Mutating an antibody Fv against a Nif11 domain-containing protein

The target was a Nif11 domain-containing protein from Spirochaetota, or possibly one domain of it.

Target sequence: MNNAKDFITKIQTDSSFRISLYEYDKKNDLFDFLKESGYSFTEIELENTLNQMLTRCQYQEIGEQLETIKIWWNMLLM

Starting Fv: VH: EVQLVESGGGLVQPGGSLRLSCAASGFTISNYVIHWVRQAPGKGLEWVASIYVSDGDTYYADSVKGRFTISADTSKNTAYLQMNSLRAEDTAVYYCARTKPLFGILVPQYWGQGTLVTVSS VL: DIQMTQSPSSLSASVGDRVTITCRASQSIDNYLAWYQQKPGKAPKLLIYSASFLRSGVPSRFSGSRSGTDFTLTISSLQPEDFATYYCQQDYQTYPYTFGQGTKVEIK

A model of the two together, with the target as the first chain:
Amino acid sequence: MNNAKDFITKIQTDSSFRISLYEYDKKNDLFDFLKESGYSFTEIELENTLNQMLTRCQYQEIGEQLETIKIWWNMLLM
Amino acid sequence: EVQLVESGGGLVQPGGSLRLSCAASGFTISNYVIHWVRQAPGKGLEWVASIYVSDGDTYYADSVKGRFTISADTSKNTAYLQMNSLRAEDTAVYYCARTKPLFGILVPQYWGQGTLVTVSS
Amino acid sequence: DIQMTQSPSSLSASVGDRVTITCRASQSIDNYLAWYQQKPGKAPKLLIYSASFLRSGVPSRFSGSRSGTDFTLTISSLQPEDFATYYCQQDYQTYPYTFGQGTKVEIK
Repeated sequence: MNNAKDFITKIQTDSSFRISLYEYDKKNDLFDFLKESGYSFTEIELENTLNQMLTRCQYQEIGEQLETIKIWWNMLLM
Repeated sequence: EVQLVESGGGLVQPGGSLRLSCAASGFTISNYVIHWVRQAPGKGLEWVASIYVSDGDTYYADSVKGRFTISADTSKNTAYLQMNSLRAEDTAVYYCARTKPLFGILVPQYWGQGTLVTVSS
Repeated sequence: DIQMTQSPSSLSASVGDRVTITCRASQSIDNYLAWYQQKPGKAPKLLIYSASFLRSGVPSRFSGSRSGTDFTLTISSLQPEDFATYYCQQDYQTYPYTFGQGTKVEIK
């Protein structure tokens, strides 16, 4: 089973995967897709992993990618 | 559920003014782009204006620039299109629509039902 | 501005037919192209975004593809509910994000 870091890394490295996530408006629908796609992690684990990766990031372009993922994630509840 | 509901359309004389509203529900407009797209009777779709609600940046089609103003009021979760100096060619159904401005995608995903504006003597 | 030229302007087809609609951009727009379906008296519905990505809830008989500046919407087996007008729209870089003029799909 892939963890939260595996998911975030997939978003960063696979543009087709990233674009396919655009259609989700609700976290429940996203988590249904993630379970079917072989991912296993909680909302809290994802949030903690994102924050950790942002804190440790040394490159501007990677940090910008992670900020975009965080914005996307937070919009799913709205 | 995500909804956009347009209102304020009607019959107006050339040179007149009209203000359209786009009331959003099921989401908060603050981080979205709101668009107005119009369709003249029997014609195709024409983009009119957009507002990036987060920073207030606005964009207009050349055909309406200087006459129309797009705005948003986050406290009312509503976008507006102020239309001044109306012309017969502005006659159309006006749709509002929204985009999440993420991942390089800028096309609207959710549309309202439209409101008819008729500019006629 | 980027012009989007749709062809054909209209077509007649029977249920079960394979239908293709083409949209040509006046310059390179990468994959920044969407397809919409519109029925009379209704708002457009987004079918496909980024040239080939099917929106959730859209039937799998719809697909999109790109060859250079030519984009194709395909309906593999036309259904009664697919008789409508179809529009492309580019969303490349800067405003305006222009639409094609539309393609009306009618019953034969």

The site was mostly helical, centred on target Ser16 to Asp25 and a second stretch including Thr68, Ile71, Trp72 and Met75. Numbering runs sequentially along each chain and follows no antibody scheme. All structures and outcomes here were predicted by a model, and real binding may differ.

Each round mutated the parent sequence, meaning the best design up to that point. The starting Fv could not be placed on the target with confidence.

Round 1. Heavy-chain T99S was predicted to strengthen binding and was carried forward. This CDR-H3 mutation removed a methyl group while keeping the hydroxyl, and the Fv now took up a well-defined position. Ser99 only grazed target Tyr22, so direct contact explains little. An unbranched side chain may have let the loop settle into a more suitable shape.

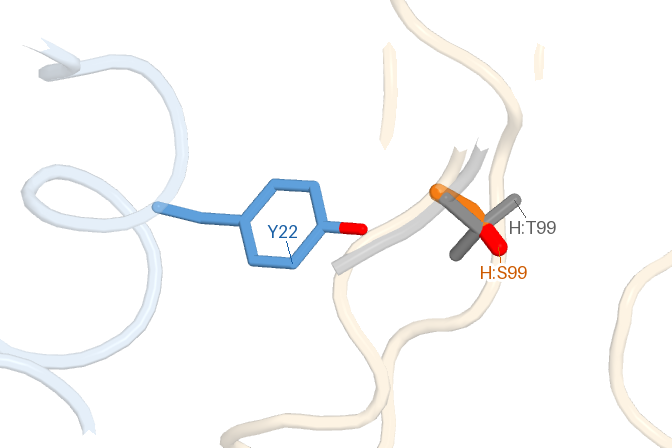
Heavy-chain T99S beside target Tyr22, with the old side chain gray, the new one orange and the target blue. Each close-up shows one of several predicted models, with close polar atoms joined by dashes; the discussion ignores those that don't recur across predictions.

Round 2. Light-chain Y49M/L54F/R55K was predicted to weaken binding greatly. In the parent sequence, framework Tyr49 lay against target Ile19, Tyr22 and Glu23 and hydrogen-bonded to the Ile19 backbone, while Leu54 and Arg55 in CDR-L2 merely brushed Glu23. The variant had no reliable placement and was dropped. Methionine lacks both ring and hydroxyl, making Y49M the likeliest cause, though it was not tested alone.

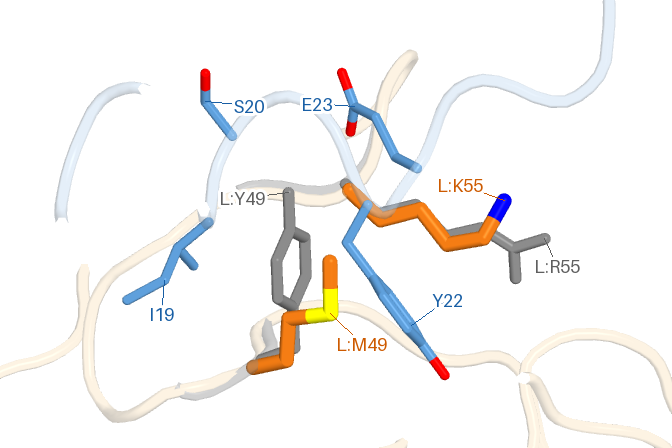
Light-chain Y49M and R55K with target Ile19, Ser20, Tyr22 and Glu23.

Round 3. With heavy-chain Y32N, predicted binding weakened sharply, and the parent sequence stayed. This CDR-H1 tyrosine had rested against target Met75, whereas the asparagine variant gave no convincing complex. Aromatic rings pair well with methionine, and a short polar amide probably could not supply the same surface.

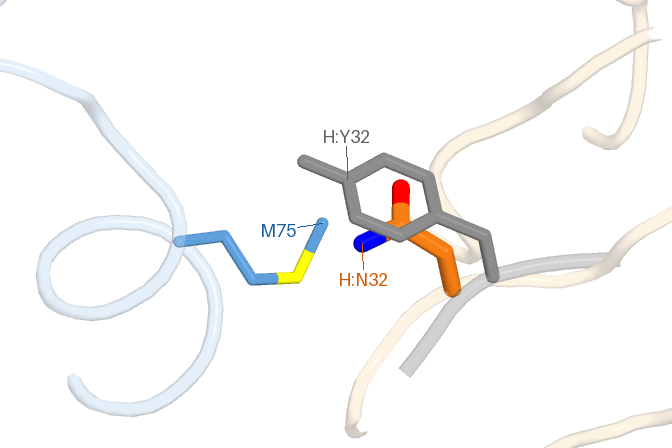
Heavy-chain Y32N next to target Met75.

Round 4. Heavy-chain I105M strengthened predicted binding and entered the parent sequence. At this CDR-H3 position, methionine contacted target Ile19 and Tyr22 just as isoleucine had, and nearby heavy-chain Val107 gained packing against Tyr22. The more flexible side chain may have preserved the hydrophobic contact while letting its neighbours fit more closely.

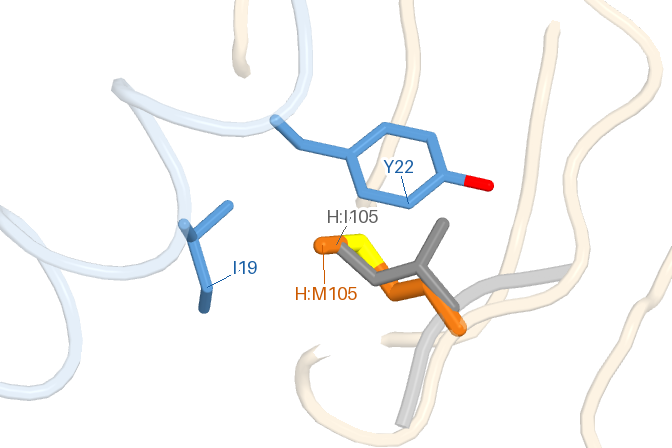
Heavy-chain I105M with target Ile19 and Tyr22.

Round 5. Heavy-chain L102Q with light-chain L54M/S56P was predicted to weaken binding and was not kept. In CDR-H3, Gln102 retained leucine's contacts with target Trp72 and Met75 and added Thr68. On the light chain, Met54 lost a faint contact with target Glu23, while Arg55 gained packing and a salt bridge there. Pro56, which has no backbone NH, touched Glu23 without serine's backbone hydrogen bond. Heavy-chain Lys100 and Tyr110 stopped packing against target Met75 and Asp25 respectively, and light-chain Tyr49 lost a hydrogen bond to the target Ser20 backbone. The losses apparently outweighed the gains.

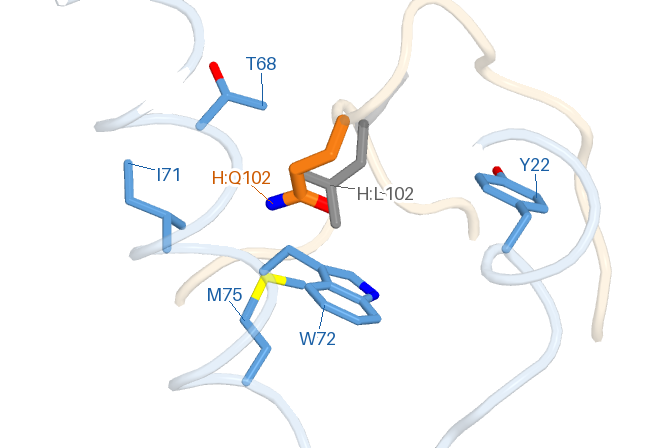
Heavy-chain L102Q among target Tyr22, Thr68, Ile71, Trp72 and Met75.

Round 6. Pairing heavy-chain F103E with light-chain S56D was predicted to weaken binding severely. Phe103 in CDR-H3 had spanned both parts of the site, touching target Arg18, Tyr22, Thr68 and Trp72, and the Ser56 backbone had bonded to target Glu23. The variant could not be placed reliably and was discarded. Putting a charge in the ring's place was probably costly, although Asp56 might also have repelled Glu23.

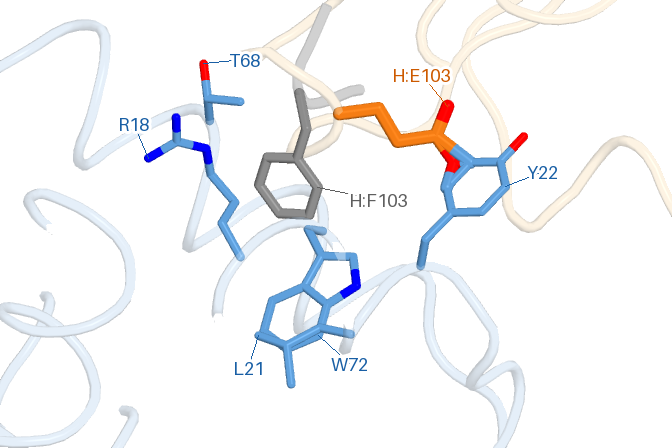
Heavy-chain F103E with target Arg18, Leu21, Tyr22, Thr68 and Trp72.

Round 7. For light-chain F53I, the prediction was much weaker binding, so phenylalanine stayed. Its ring in CDR-L2 had covered target Ser16, Ile19 and Ser20, and with isoleucine the arrangement of the complex became uncertain. Since both residues are hydrophobic, this patch of helix seemed to need the ring's reach or flat shape as well.

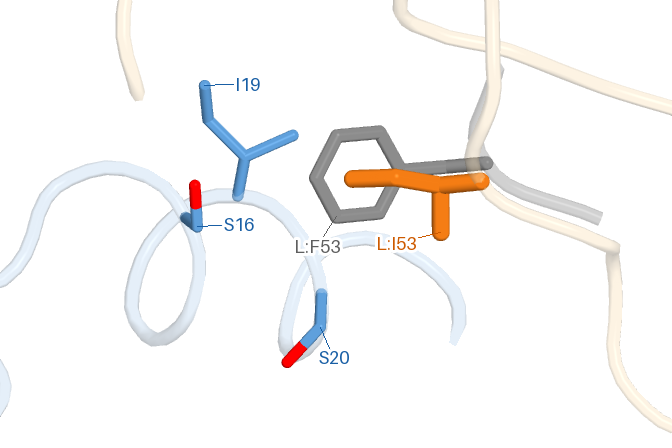
Light-chain F53I beside target Ser16, Ile19 and Ser20.

Round 8. Light-chain Y49K was predicted to weaken binding greatly and was rejected. In this parent sequence, Tyr49 hydrogen-bonded to the backbones of target Ile19 and Ser20 and lay against Ile19, Tyr22 and Glu23. Lysine gave no dependable complex, even with an acidic residue nearby. Its flexible, charged side chain was probably a poor substitute for a rigid ring holding a hydroxyl in place.

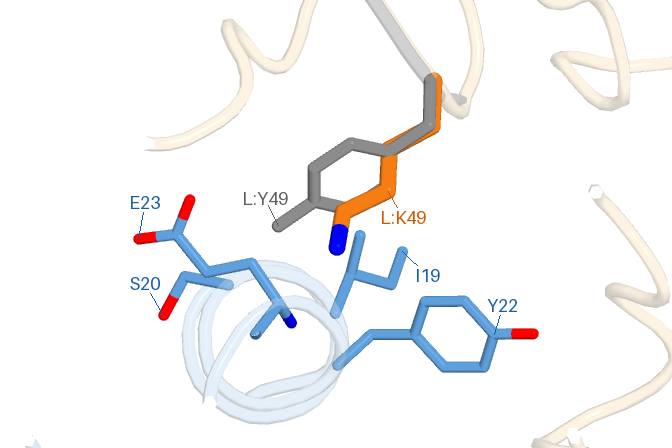
Light-chain Y49K with target Ile19, Ser20, Tyr22 and Glu23.

Round 9. Heavy-chain S99G caused a large drop in predicted binding, and serine was retained. Ser99 had scarcely touched target Tyr22, yet without its side chain the Fv had no clear position. Taken with round 1, this suggests an effect on loop shape, with threonine perhaps too bulky and glycine too flexible.

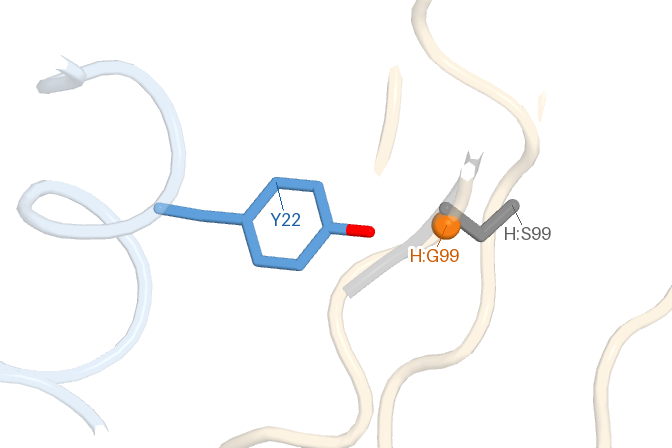
Heavy-chain S99G near target Tyr22.

Round 10. Together, heavy-chain M105H and light-chain F53V were predicted to weaken binding sharply, and neither was kept. Met105 had contacted target Ile19 and Tyr22, and Phe53 had covered Ser16, Ile19 and Ser20. No trustworthy placement remained. Round 7 suggests that losing the phenyl ring could have been enough, so the effect of the more polar histidine is unknown.

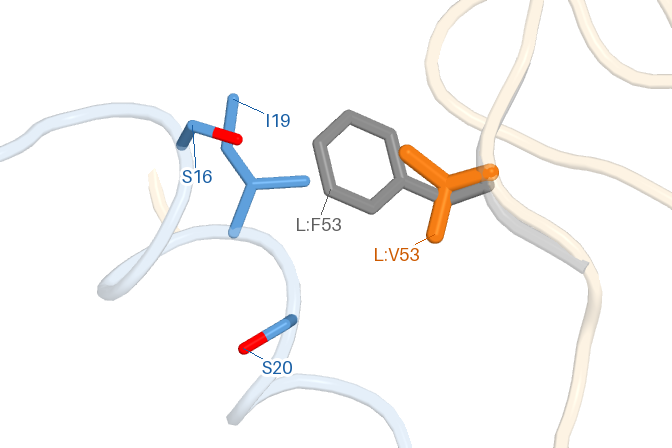
Light-chain F53V with target Ser16, Ile19 and Ser20.

Round 11. Heavy-chain N31G/M105I/L106N was predicted to strengthen binding and became the parent sequence. Gly31 in CDR-H1 gave up most of asparagine's contact with target Met75, while neighbouring Tyr32 gained a hydrogen bond to the Met75 backbone. The restored Ile105 still met target Ile19 and Tyr22, and Asn106, like leucine, hardly reached Tyr22. Heavy-chain Leu102 gained packing against that tyrosine, while Val107 lost its packing there and Gln109 lost a hydrogen bond to its backbone. The loops may have settled better overall, but no single mutation can take the credit, and the result does not overturn round 4.

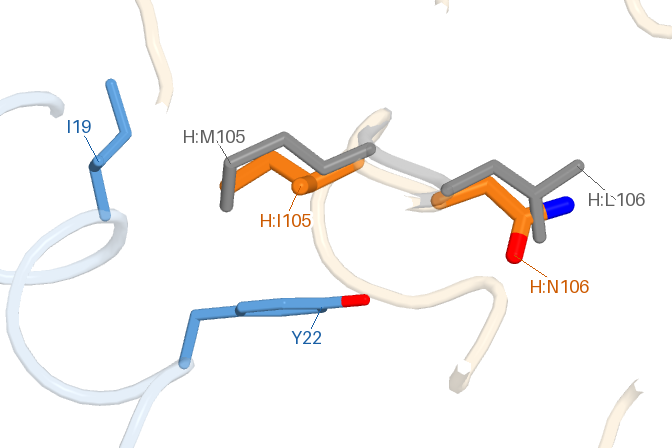
Heavy-chain M105I and L106N with target Ile19 and Tyr22.

Round 12. Heavy-chain Y32F/K100H left predicted binding far weaker and was dropped. Lys100 in CDR-H3 had formed a salt bridge with target Asp25, hydrogen-bonded to the Tyr22 and Tyr24 backbones, and pressed against Tyr22 and Met75. Histidine, shorter and mostly neutral, probably could not do all this. Phe32 also lacked the hydroxyl available for bonding to the Met75 backbone, so either mutation could have contributed to the variant's uncertain placement.

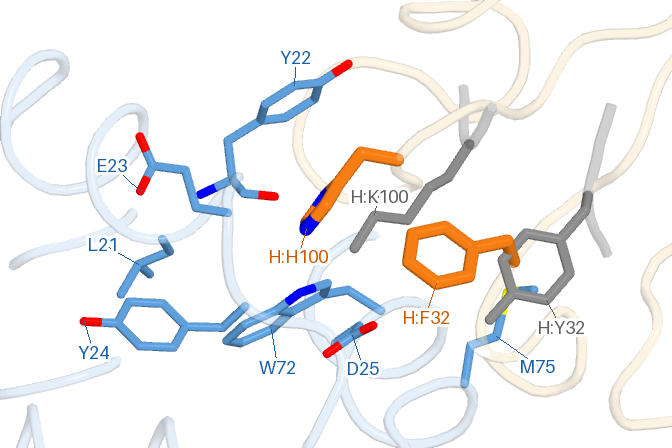
Heavy-chain Y32F/K100H with target Leu21, Tyr22, Glu23, Tyr24, Asp25, Trp72 and Met75.

Round 13. Combining heavy-chain S54G/S99T with light-chain Y32K was predicted to weaken binding, leaving the parent sequence unchanged. Position 54 in CDR-H2 and position 32 in CDR-L1 made no consistent target contact before or after, and Thr99 grazed target Tyr22 as serine had. However, heavy-chain Tyr32 lost its hydrogen bond to target Met75, and target Tyr22 lost packing from heavy-chain Leu102 and a backbone hydrogen bond from Val107. A loop shift caused by threonine would fit round 1, but it was not isolated here.

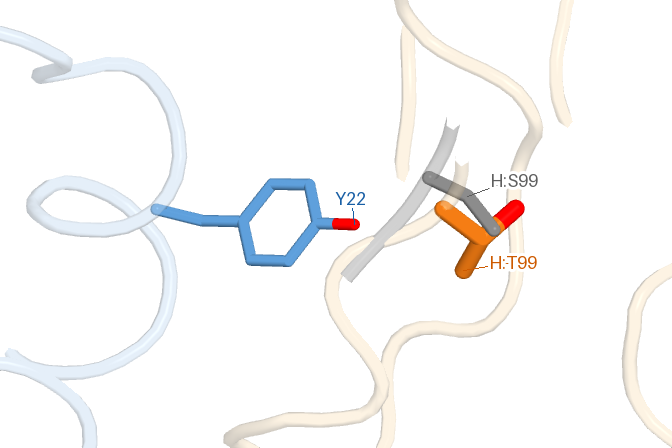
Heavy-chain S99T beside target Tyr22.

Round 14. Heavy-chain R98F was predicted to weaken binding greatly and was set aside. Arg98, at the base of CDR-H3, had formed a salt bridge with target Asp25, whereas phenylalanine made no lasting contact. Heavy-chain Tyr32 also lost its bond to the target Met75 backbone. Light-chain Arg55 picked up a salt bridge with Asp25, but a positive charge from that position apparently could not compensate.

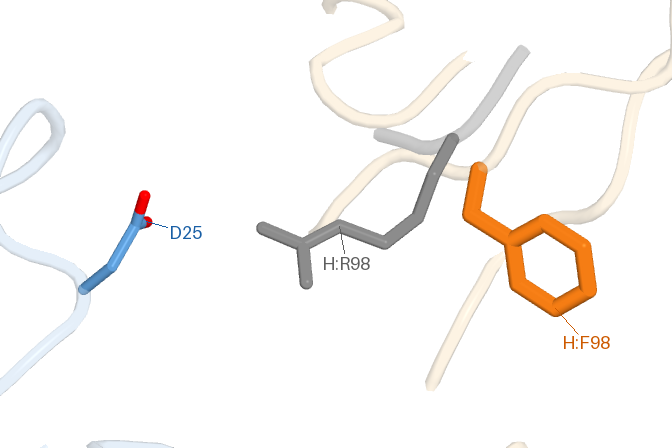
Heavy-chain R98F with target Asp25.

Round 15. With heavy-chain I105F/Y110H and light-chain S56K, binding was predicted to weaken, so the parent sequence stood. Phe105 kept the contacts with target Ile19 and Tyr22, and Lys56 kept the backbone bond to Glu23 while adding a salt bridge to target Asp29. In CDR-H3, His110 still hydrogen-bonded to target Asp25 but lacked tyrosine's packing, and Leu102 lost its packing against target Tyr22. The poorer fit may have cost more than the new charge pair provided.

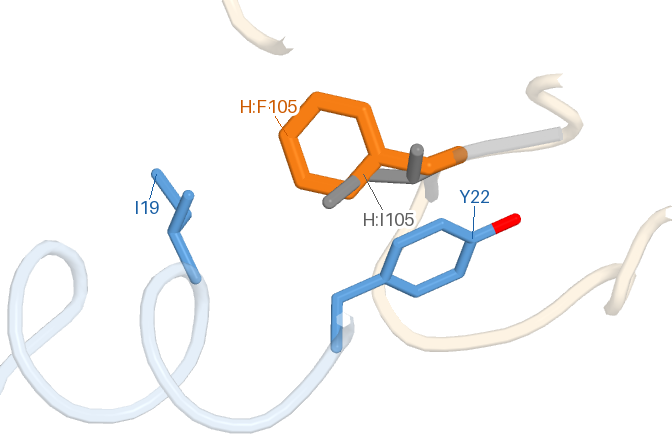
Heavy-chain I105F with target Ile19 and Tyr22.

Round 16. Light-chain Y32K/Y95D was predicted to strengthen binding and was carried forward. Neither position, in CDR-L1 and CDR-L3 respectively, touched the target consistently before or after, and heavy-chain Tyr32 lost its hydrogen bond to the target Met75 backbone. The contacts do not explain this gain. Y32K had also appeared in round 13 with different partners, so its own effect remains unclear.

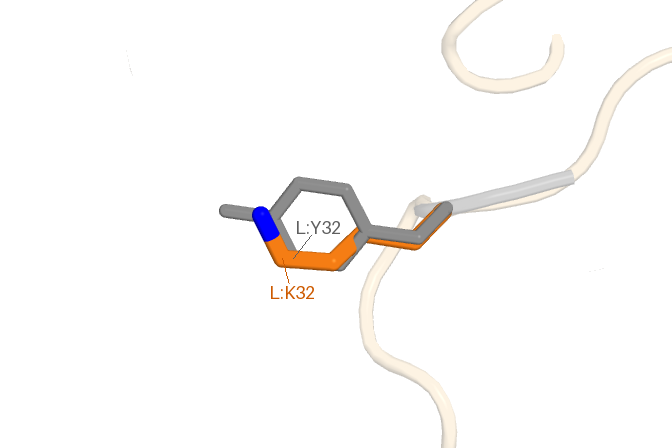
Light-chain Y32K, with no target residue near enough to be drawn.

Round 17. Light-chain Y49P weakened predicted binding severely and was discarded. Tyr49 had bonded to the target Ile19 backbone and rested against Ile19, Tyr22 and Glu23, while the proline variant had no credible placement. As with methionine and lysine, losing the ring and hydroxyl is a plausible cause, and proline may also have strained the framework.

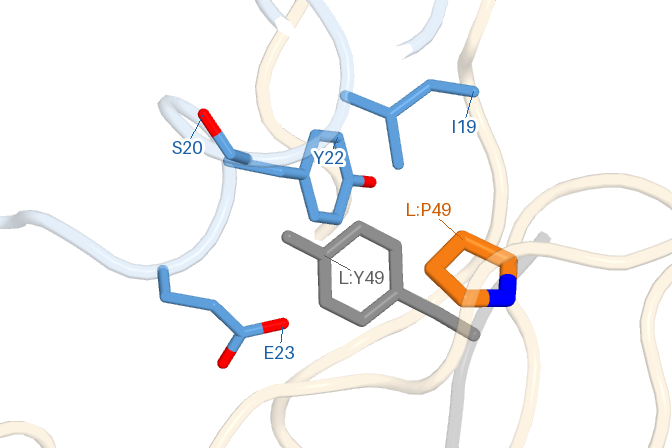
Light-chain Y49P with target Ile19, Ser20, Tyr22 and Glu23.

The best design came from round 16 and differed from the start by heavy-chain N31G/T99S/L106N and light-chain Y32K/Y95D. Its interface was modelled with confidence, and it was predicted to bind far more strongly than the starting Fv.

Final Fv: VH: EVQLVESGGGLVQPGGSLRLSCAASGFTISGYVIHWVRQAPGKGLEWVASIYVSDGDTYYADSVKGRFTISADTSKNTAYLQMNSLRAEDTAVYYCARSKPLFGINVPQYWGQGTLVTVSS VL: DIQMTQSPSSLSASVGDRVTITCRASQSIDNKLAWYQQKPGKAPKLLIYSASFLRSGVPSRFSGSRSGTDFTLTISSLQPEDFATYYCQQDYQTDPYTFGQGTKVEIK

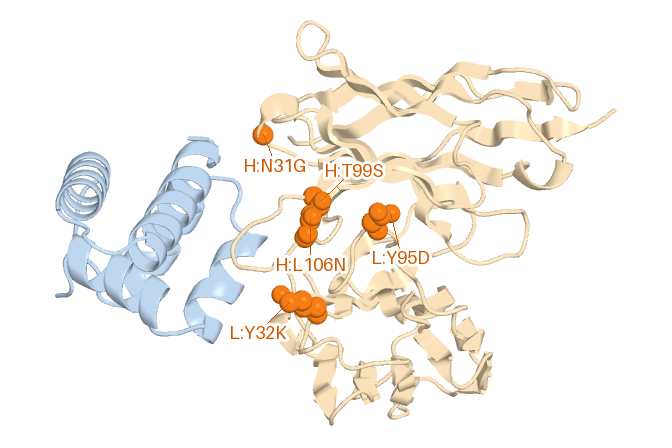
The whole final complex, with the target pale blue, the Fv pale orange and side chains that differ from the start as orange spheres.

Against this target, the predictions favored a CDR-H3 that surrounded target Tyr22, using side-chain packing from heavy-chain Lys100, Leu102, Ile105 and Gln109 and backbone hydrogen bonds from Lys100 and Val107. They also favored positive side chains at heavy-chain 98 and 100 facing target Asp25, supported by heavy-chain Tyr110. The target helix bearing Trp72 and Met75 was best covered by hydrophobic and aromatic residues, here heavy-chain Leu102, Phe103 and Tyr32. Heavy-chain 105 accepted isoleucine or methionine, with methionine ahead in the only direct comparison, and heavy-chain 99 preferred serine to threonine or glycine.

On the light chain, the predictions favored the rings of Tyr49 and Phe53 around target Ile19, with the Ser56 backbone bonding to target Glu23. The clearest changes to avoid were replacing either ring or heavy-chain Tyr32 with a nonaromatic side chain, removing the charge of heavy-chain Arg98, and putting glycine at heavy-chain 99. Heavy-chain Lys100 and Phe103 also looked worth preserving, though they were changed only alongside other mutations.